Designing a minibinder against uracil-DNA glycosylase

The target is the DNA repair enzyme uracil-DNA glycosylase from Streptococcus pyogenes serotype M3. The site consists mostly of loops, mixing hydrophobic, polar and positively charged side chains. All structures and binding changes here are computed rather than measured, reflecting a model's assessment of each variant's interface.

Target sequence: MAHSIWHEKIKSFLPEHYYGRINHFLDEAYASGLVYPQRENVFKALQVTPLEETKVLILGQDPYHGPKQAQGLSFSVPEEISAPPSLINILKELADDIGPRDHHDLSTWASQGVLLLNACLTVPAGQANGHAGLIWEPFTDAVIKVLNEKDSPVVFILWGAYARKKKAFITNPKHHIIESPHPSPLSSYRGFFGSKPFSRTNAILEKEGMTGVDWLK

Starting binder: MLTEDEMKDFLEEALEEAIKGHGIKDPDAILKYILDKVRAEAKRRGDDEERYLRKFAKLMDLDDEEMERLLRQ

This is the structural model for those sequences.
Amino acid sequence: MAHSIWHEKIKSFLPEHYYGRINHFLDEAYASGLVYPQRENVFKALQVTPLEETKVLILGQDPYHGPKQAQGLSFSVPEEISAPPSLINILKELADDIGPRDHHDLSTWASQGVLLLNACLTVPAGQANGHAGLIWEPFTDAVIKVLNEKDSPVVFILWGAYARKKKAFITNPKHHIIESPHPSPLSSYRGFFGSKPFSRTNAILEKEGMTGVDWLK
Amino acid sequence: MLTEDEMKDFLEEALEEAIKGHGIKDPDAILKYILDKVRAEAKRRGDDEERYLRKFAKLMDLDDEEMERLLRQ
């Protein structure tokens, strides 16, 4: 579990002993079979993007379930791994919106205050959504609630019907919501393309007196 | 009933047919084309149409309100 300001704040939104339940779940899951990402990367998004530095959320659903893909950051894969279809479309929209980026690894977004979080933080190999509904959603909903309490503005980028349901937790008027259909090829034609989330985020951040994200880095 | 992987393949083919094959550009028309194919596939297999539509709609990122609207057509 991450030992950060995140940990303290998230705990306040969880039932008692919930971190113990998460640790027990992880012990069971990683002992019984192949699970992604590697266990040390389960909380990577929260480790690489501290609460006080977080200015953007990009919410995914669960990790990639193929070998070597998931690295603990939503939509991101290691540079040597072929970009999955949703990531291809994210990079296409970025190219039309701001400029081309050849990198598959999104770690440089995370280091600039973009929280790349999945709603479910683990997946059994080859079993998309195999851990959905079991343990993670109360935890990752708590992350969103912690962001909602921040005094500084946060831009919530919500792609697709699942992520857009989380608007219910985003009640603080300081925050901004950018939403569109999901970048999946099966939905992107319905308005993900042309949504310009990257430049719109930077316009919001700069209007708030905050440093924008260098999305091309 | 088709597996999730088979449903994704079905949708990718239907989408390519709509866009590349028929030149359909309007997103609502593309969606209608795909849903008509989904209904036809459920009928051909003797499977429950509503169950197919719900599973396919989820893969296409339709929300619950959009899905319920389509089921009433």

Initially, binder Leu11 rests on target Leu186, while binder Leu15, Pro27 and Ile30 gather around target Tyr189. Binder Asp61 hydrogen-bonds to the backbone of target Ala161 and His182, and binder Asp64 and Glu66 form salt bridges with target Lys165 and Arg190, respectively. Each variant mutates the best binder so far, called the parent sequence.

What happens when Leu31 in helix 2 changes to Tyr? Predicted binding is far weaker. The leucine only grazes target Tyr189, and the variant cannot be placed reliably on the target. A bulky ring may not fit here.

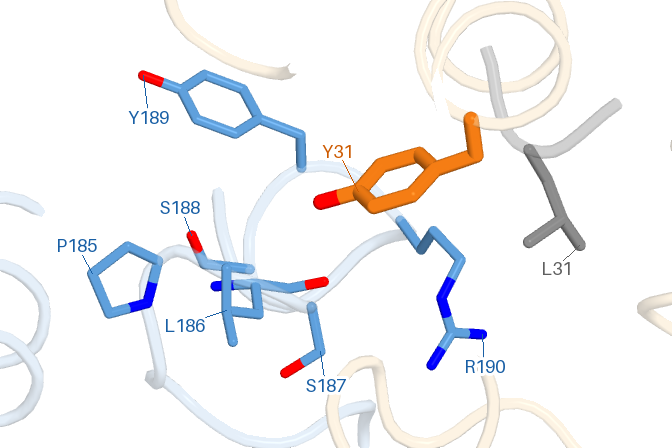
Leu31 to Tyr, with the old side chain gray, the new one orange and target residues, including Tyr189 and Arg190, blue. Each close-up shows one of several predicted models, with close polar atoms joined by dashes; only those that persist from model to model count as bonds in the text.

How does Asp61 to Asn, in a binder loop, fare? It ranks lower. Asparagine still touches target His182 and hydrogen-bonds to target Ser187, but loses the bonds to the target backbone. Those backbone groups probably prefer a charged carboxylate with two acceptor oxygens.

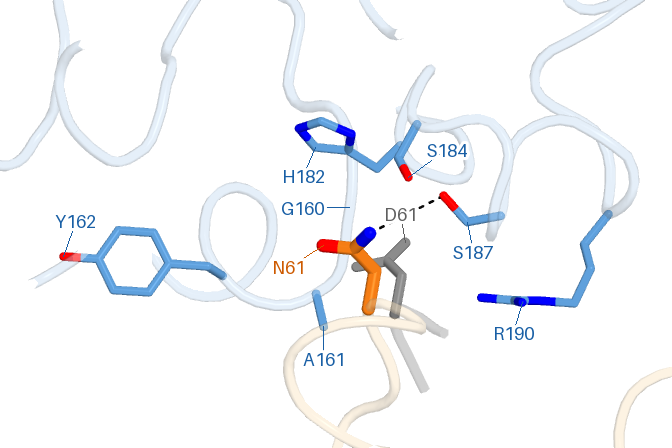
Asp61 to Asn among target Ala161, His182 and Ser187.

What about Glu12 to Met, Pro27 to Trp, Asp61 to Thr and Asp64 to Glu together? The variant is predicted to bind far more weakly, with no dependable arrangement. The mutations put contacts with target Tyr189, His182 and Lys165 at risk simultaneously, so none can be singled out.

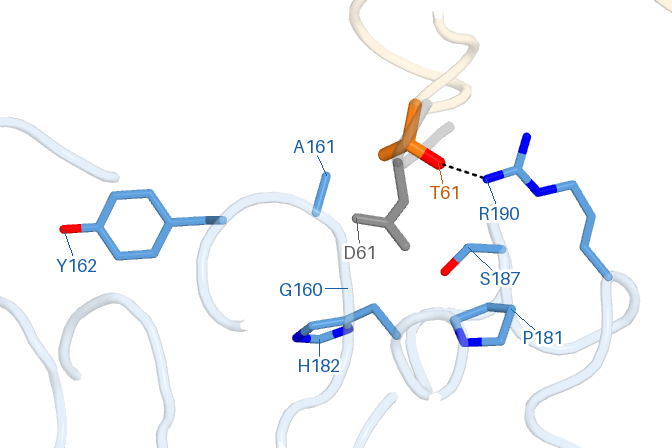
Asp61 to Thr near target Gly160, Ala161 and His182.

How do Met7 to Arg, Glu13 to Lys and Met60 to Leu affect the complex? Predicted binding is stronger, and this becomes the parent sequence. Binder positions 7 and 13 make no lasting target contact, and position 60 keeps its backbone hydrogen bond to target Arg190. Binder Glu12 now meets target Leu186, while binder Asp61 and Glu66 lose bonds to target Arg190. These shifts do not clearly explain the gain.

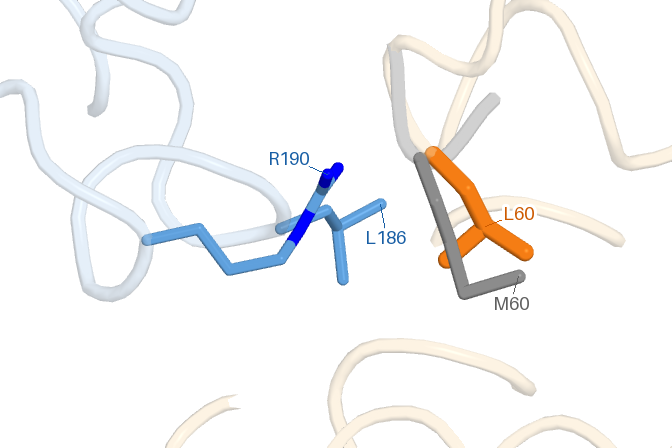
Met60 to Leu beside target Leu186 and Arg190.

Does Glu6 to Gln in helix 1 make a difference? Predicted binding is essentially unchanged, so the parent sequence stays. Neither side chain engages the target, although binder Asp5 now touches target His65.

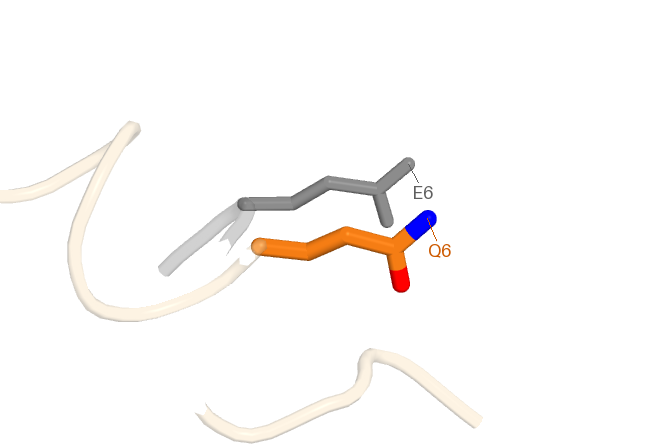
Glu6 to Gln, with no target residue close enough to show.

What does reversing a charge with Glu4 to Arg do? The variant ranks about the same and is not kept. Glutamate skims target Ala128 and Asn129, whereas arginine settles against that alanine. Contacts elsewhere are both gained and lost, perhaps offsetting each other.

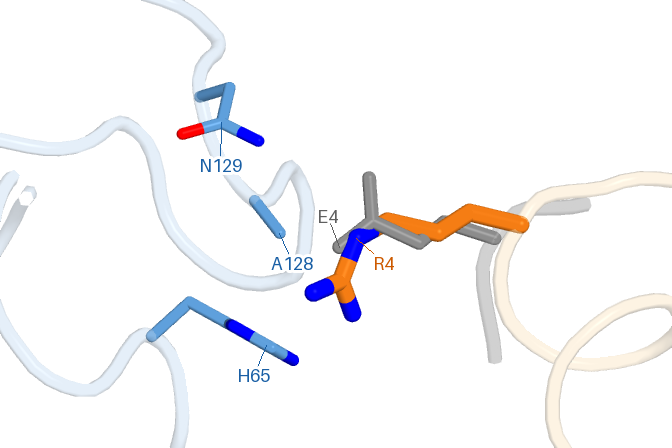
Glu4 to Arg near target His65, Ala128 and Asn129.

What follows from Asp5 to Thr, Glu12 to Val, Leu59 to Phe and Leu60 to Gln? Together they are predicted to destabilize the complex greatly, leaving its geometry uncertain. In the parent sequence, Leu59 and Leu60 lie by target Leu186 and Arg190, so added bulk or polarity in helix 3 may contribute.

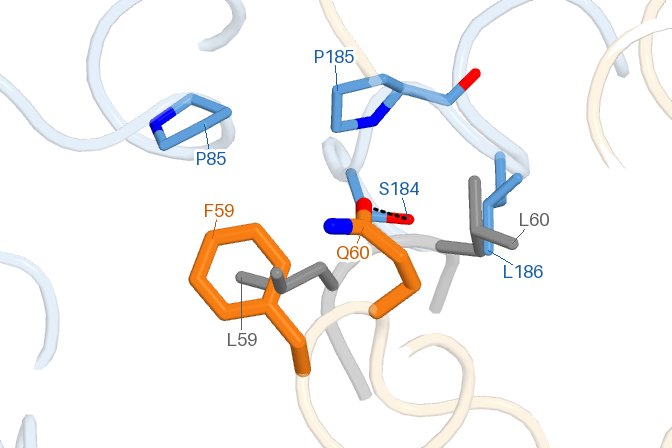
Leu60 to Gln and Leu59 to Phe near target Pro185 and Leu186, with the old binder overlaid on the new pose.

How does the binder loop respond to Leu62 to Trp? Predicted binding is much weaker. Leucine brushes target Arg190, and tryptophan adds only a glancing contact with target Ala161. Binder Asp61 loses its packing against target His182, and binder Pro27 leaves target Tyr189, suggesting that the large ring shifts the binder.

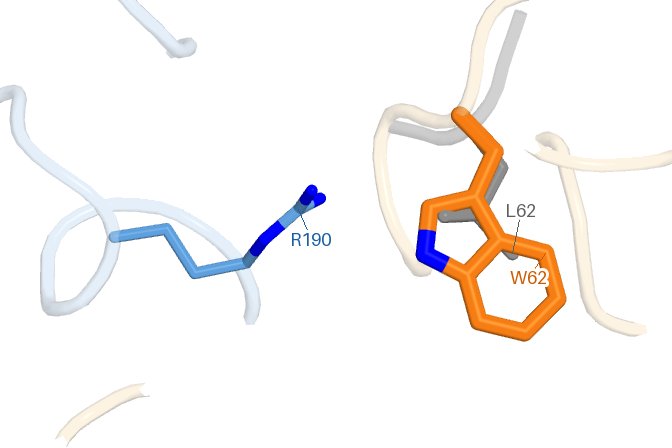
Leu62 to Trp beside target Arg190.

And Asp61 to Ser? This variant ranks far lower and has no reliable placement. Serine is short and neutral, so it probably cannot reproduce aspartate's bonds to the backbone of target Ala161 and His182.

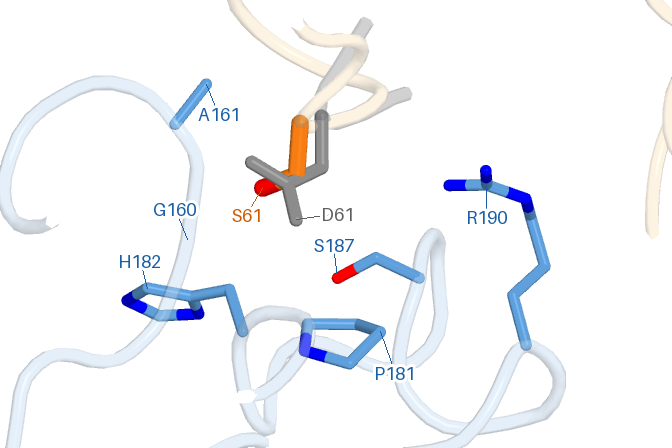
Asp61 to Ser among target Ala161, His182 and Ser187.

What is the effect of Asp5 to Leu in helix 1? Predicted binding hardly moves, and the parent sequence stands. A faint contact with target His65 disappears, and leucine finds no steady partner in exchange.

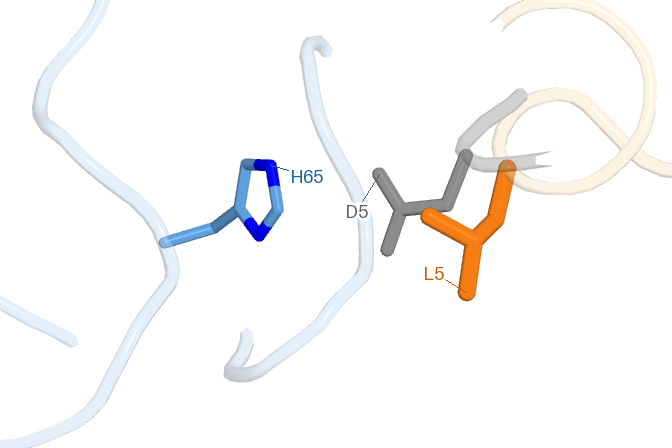
Asp5 to Leu near target His65.

Where do Glu12 to Leu, Glu16 to Ala, His22 to Lys and Leu71 to Val leave the binder? It is predicted to bind slightly more tightly, and all four carry forward. Of these positions, only 12 contacts the target, at Leu186, where a hydrophobic partner plausibly suits better than a charged one. The bridge from binder Asp64 to target Lys165 also reappears, so the credit remains uncertain.

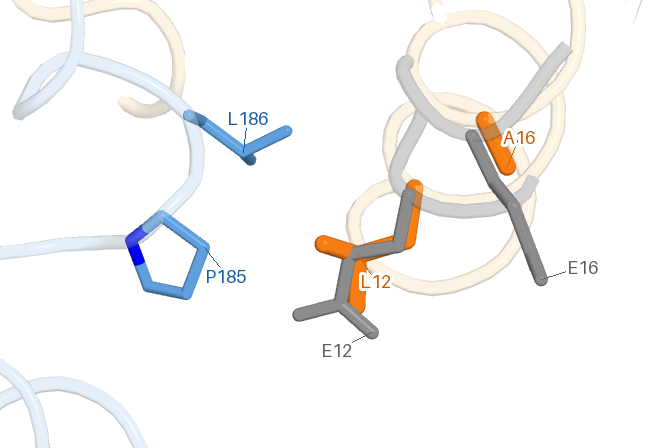
Glu12 to Leu and Glu16 to Ala with target Pro185 and Leu186.

What comes of Leu15 to Trp, Pro27 to Met, Asp61 to Met and Asp63 to Phe? Predicted binding is far weaker, and no trustworthy pose emerges. Methionine cannot replace the hydrogen bonds of aspartate's side chain, and larger residues may crowd target Tyr189, though these effects cannot be separated.

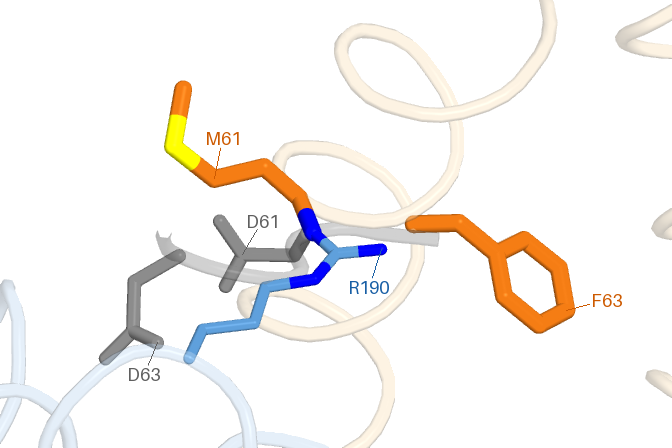
Asp61 to Met and Asp63 to Phe near target Arg190, with the old binder overlaid on the new pose.

What if Leu12 alone returns to Glu? The variant ranks lower. Close packing against target Leu186 fades to a marginal touch, which supports the idea that this patch prefers a hydrophobic partner.

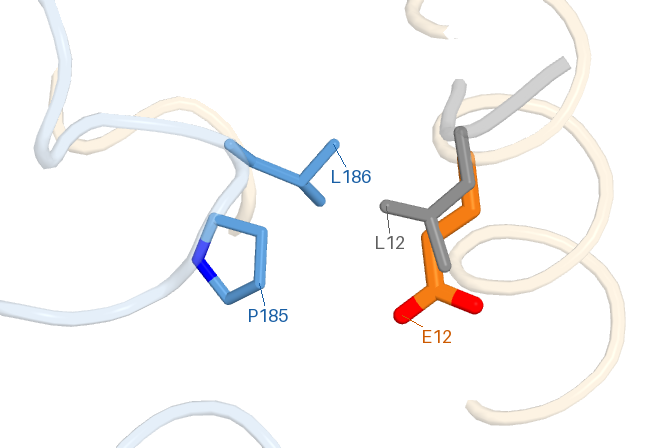
Leu12 to Glu beside target Pro185 and Leu186.

How do Glu4 to Leu, Ile30 to Phe and Asp63 to Val compare with the parent sequence? They are predicted to destabilize the complex severely, and the binder's position becomes unclear. Leucine cannot make the hydrogen bond that binder Glu4 now has with target Asn129, and phenylalanine may be too large against target Tyr189. Either could contribute.

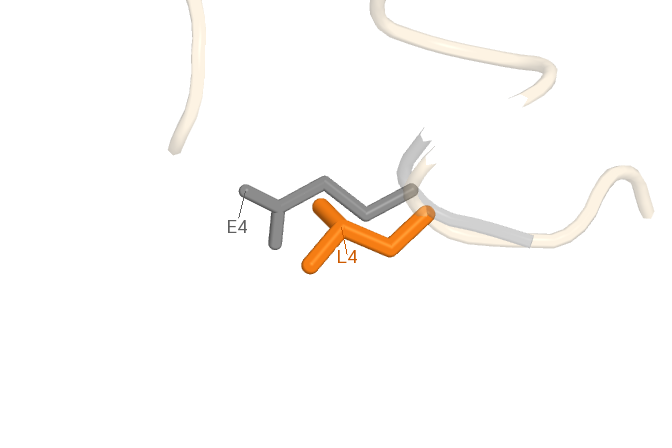
Glu4 to Leu, with the old binder overlaid on the new pose and no target residue nearby.

What does Leu12 to Tyr bring? Predicted binding is slightly stronger, making this the parent sequence. Tyrosine keeps the contact with target Leu186 and reaches target Pro185, which binder Leu15 now touches too. Aromatic rings often pack well against proline, a likely source of the gain.

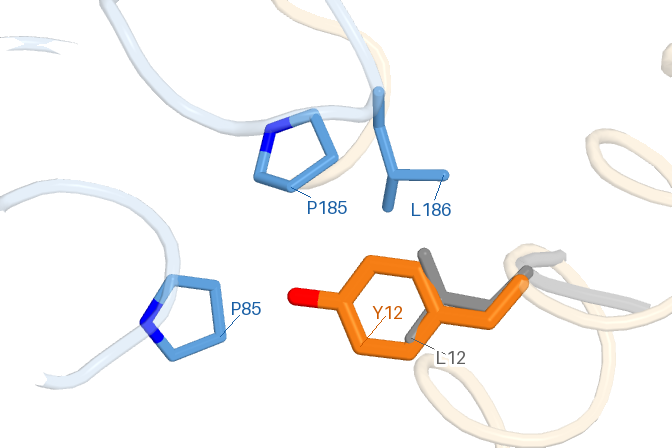
Leu12 to Tyr with target Pro85, Pro185 and Leu186.

What is the result of Glu4 to Arg, Tyr12 to Lys, Leu60 to Met and Met67 to Ile? The variant ranks about level, and the parent sequence is retained. Contacts with target Asn129, Pro185 and Leu186 thin out, while binder Glu66 regains its bridge to target Arg190. The contacts do not fully explain why so little changes.

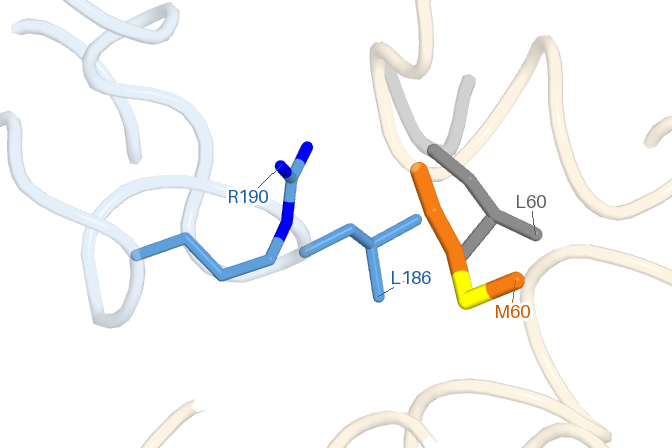
Leu60 to Met beside target Leu186 and Arg190.

How about Glu4 to Arg, Leu31 to Glu, Leu35 to Met and Lys58 to Glu? This binder is predicted to bind far more weakly and cannot be positioned with confidence. Binder Glu4 and Lys58 both hydrogen-bond to target Asn129 in the parent sequence, and binder Leu31 lies against target Arg190, so several contacts are at stake.

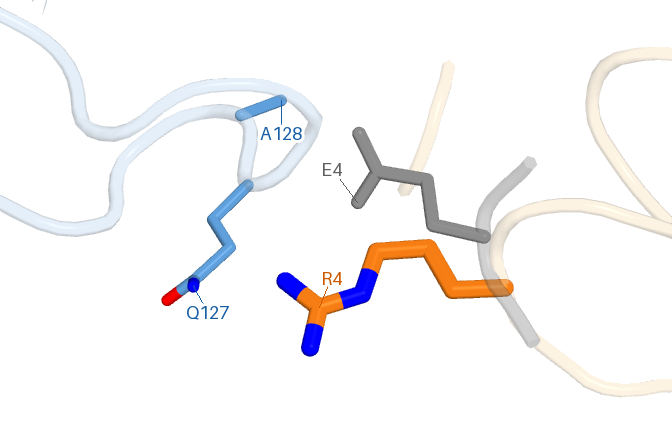
Glu4 to Arg near target Gln127 and Ala128, with the old binder overlaid on the new pose.

What happens with Asp5 to His, Lys58 to Phe and Leu60 to Val? The variant ranks far lower, without a settled pose. The replaced residues hydrogen-bond to target His65, Asn129 and Arg190, respectively. Phenylalanine lacks lysine's donor group, and branched valine may distort the binder backbone, but neither is tested alone.

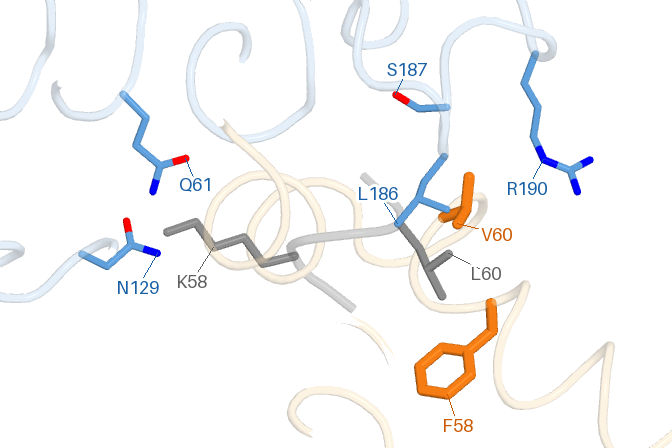
Leu60 to Val and Lys58 to Phe among target Gln61, Asn129, Leu186 and Arg190.

What does Leu31 to Glu do by itself? Predicted binding is much weaker. Glutamate trades packing against target Arg190 for a salt bridge, while binder Pro27 loses that arginine and binder Asp61 loses its packing against target His182. Since tyrosine also ranks far lower here, the position seems to favor a moderately sized nonpolar side chain.

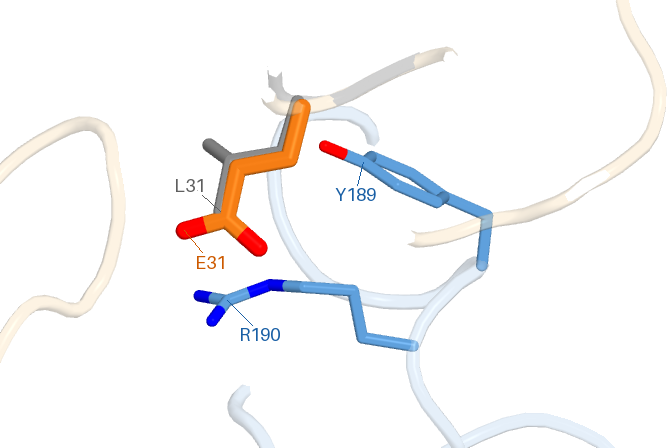
Leu31 to Glu beside target Tyr189 and Arg190.

The best design carries Met7 to Arg, Glu12 to Tyr, Glu13 to Lys, Glu16 to Ala, His22 to Lys, Met60 to Leu and Leu71 to Val, and is predicted to bind far more tightly than the start.

Final binder: MLTEDERKDFLYKALAEAIKGKGIKDPDAILKYILDKVRAEAKRRGDDEERYLRKFAKLLDLDDEEMERLVRQ

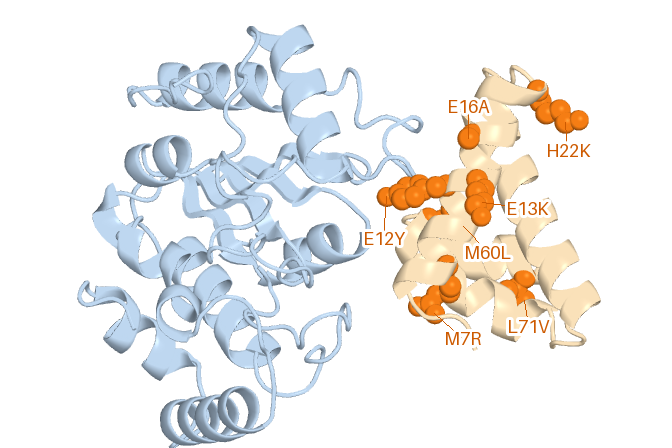
The final complex, with the target pale blue, the binder pale orange and mutated side chains as orange spheres.

The predictions favor aspartate at binder position 61, bonded to the backbone of target Ala161 and His182. They also favor a hydrophobic face, built from binder Leu11, Tyr12, Leu15, Pro27, Ile30 and Leu31, over target Pro185, Leu186, Tyr189 and Arg190. At binder position 12, tyrosine edges out leucine, which ranks above glutamate.

Around this core, binder Glu4 and Lys58 bond to target Asn129, the backbone of binder Leu60 to target Arg190, and binder Asp64 to target Lys165, although their separate value is less certain. Binder positions 4, 5 and 6 tolerate the single mutations tried. The predictions argue against replacing binder Asp61, putting a bulky ring at position 31 or 62, or placing a negative charge at 31, even when it forms a salt bridge.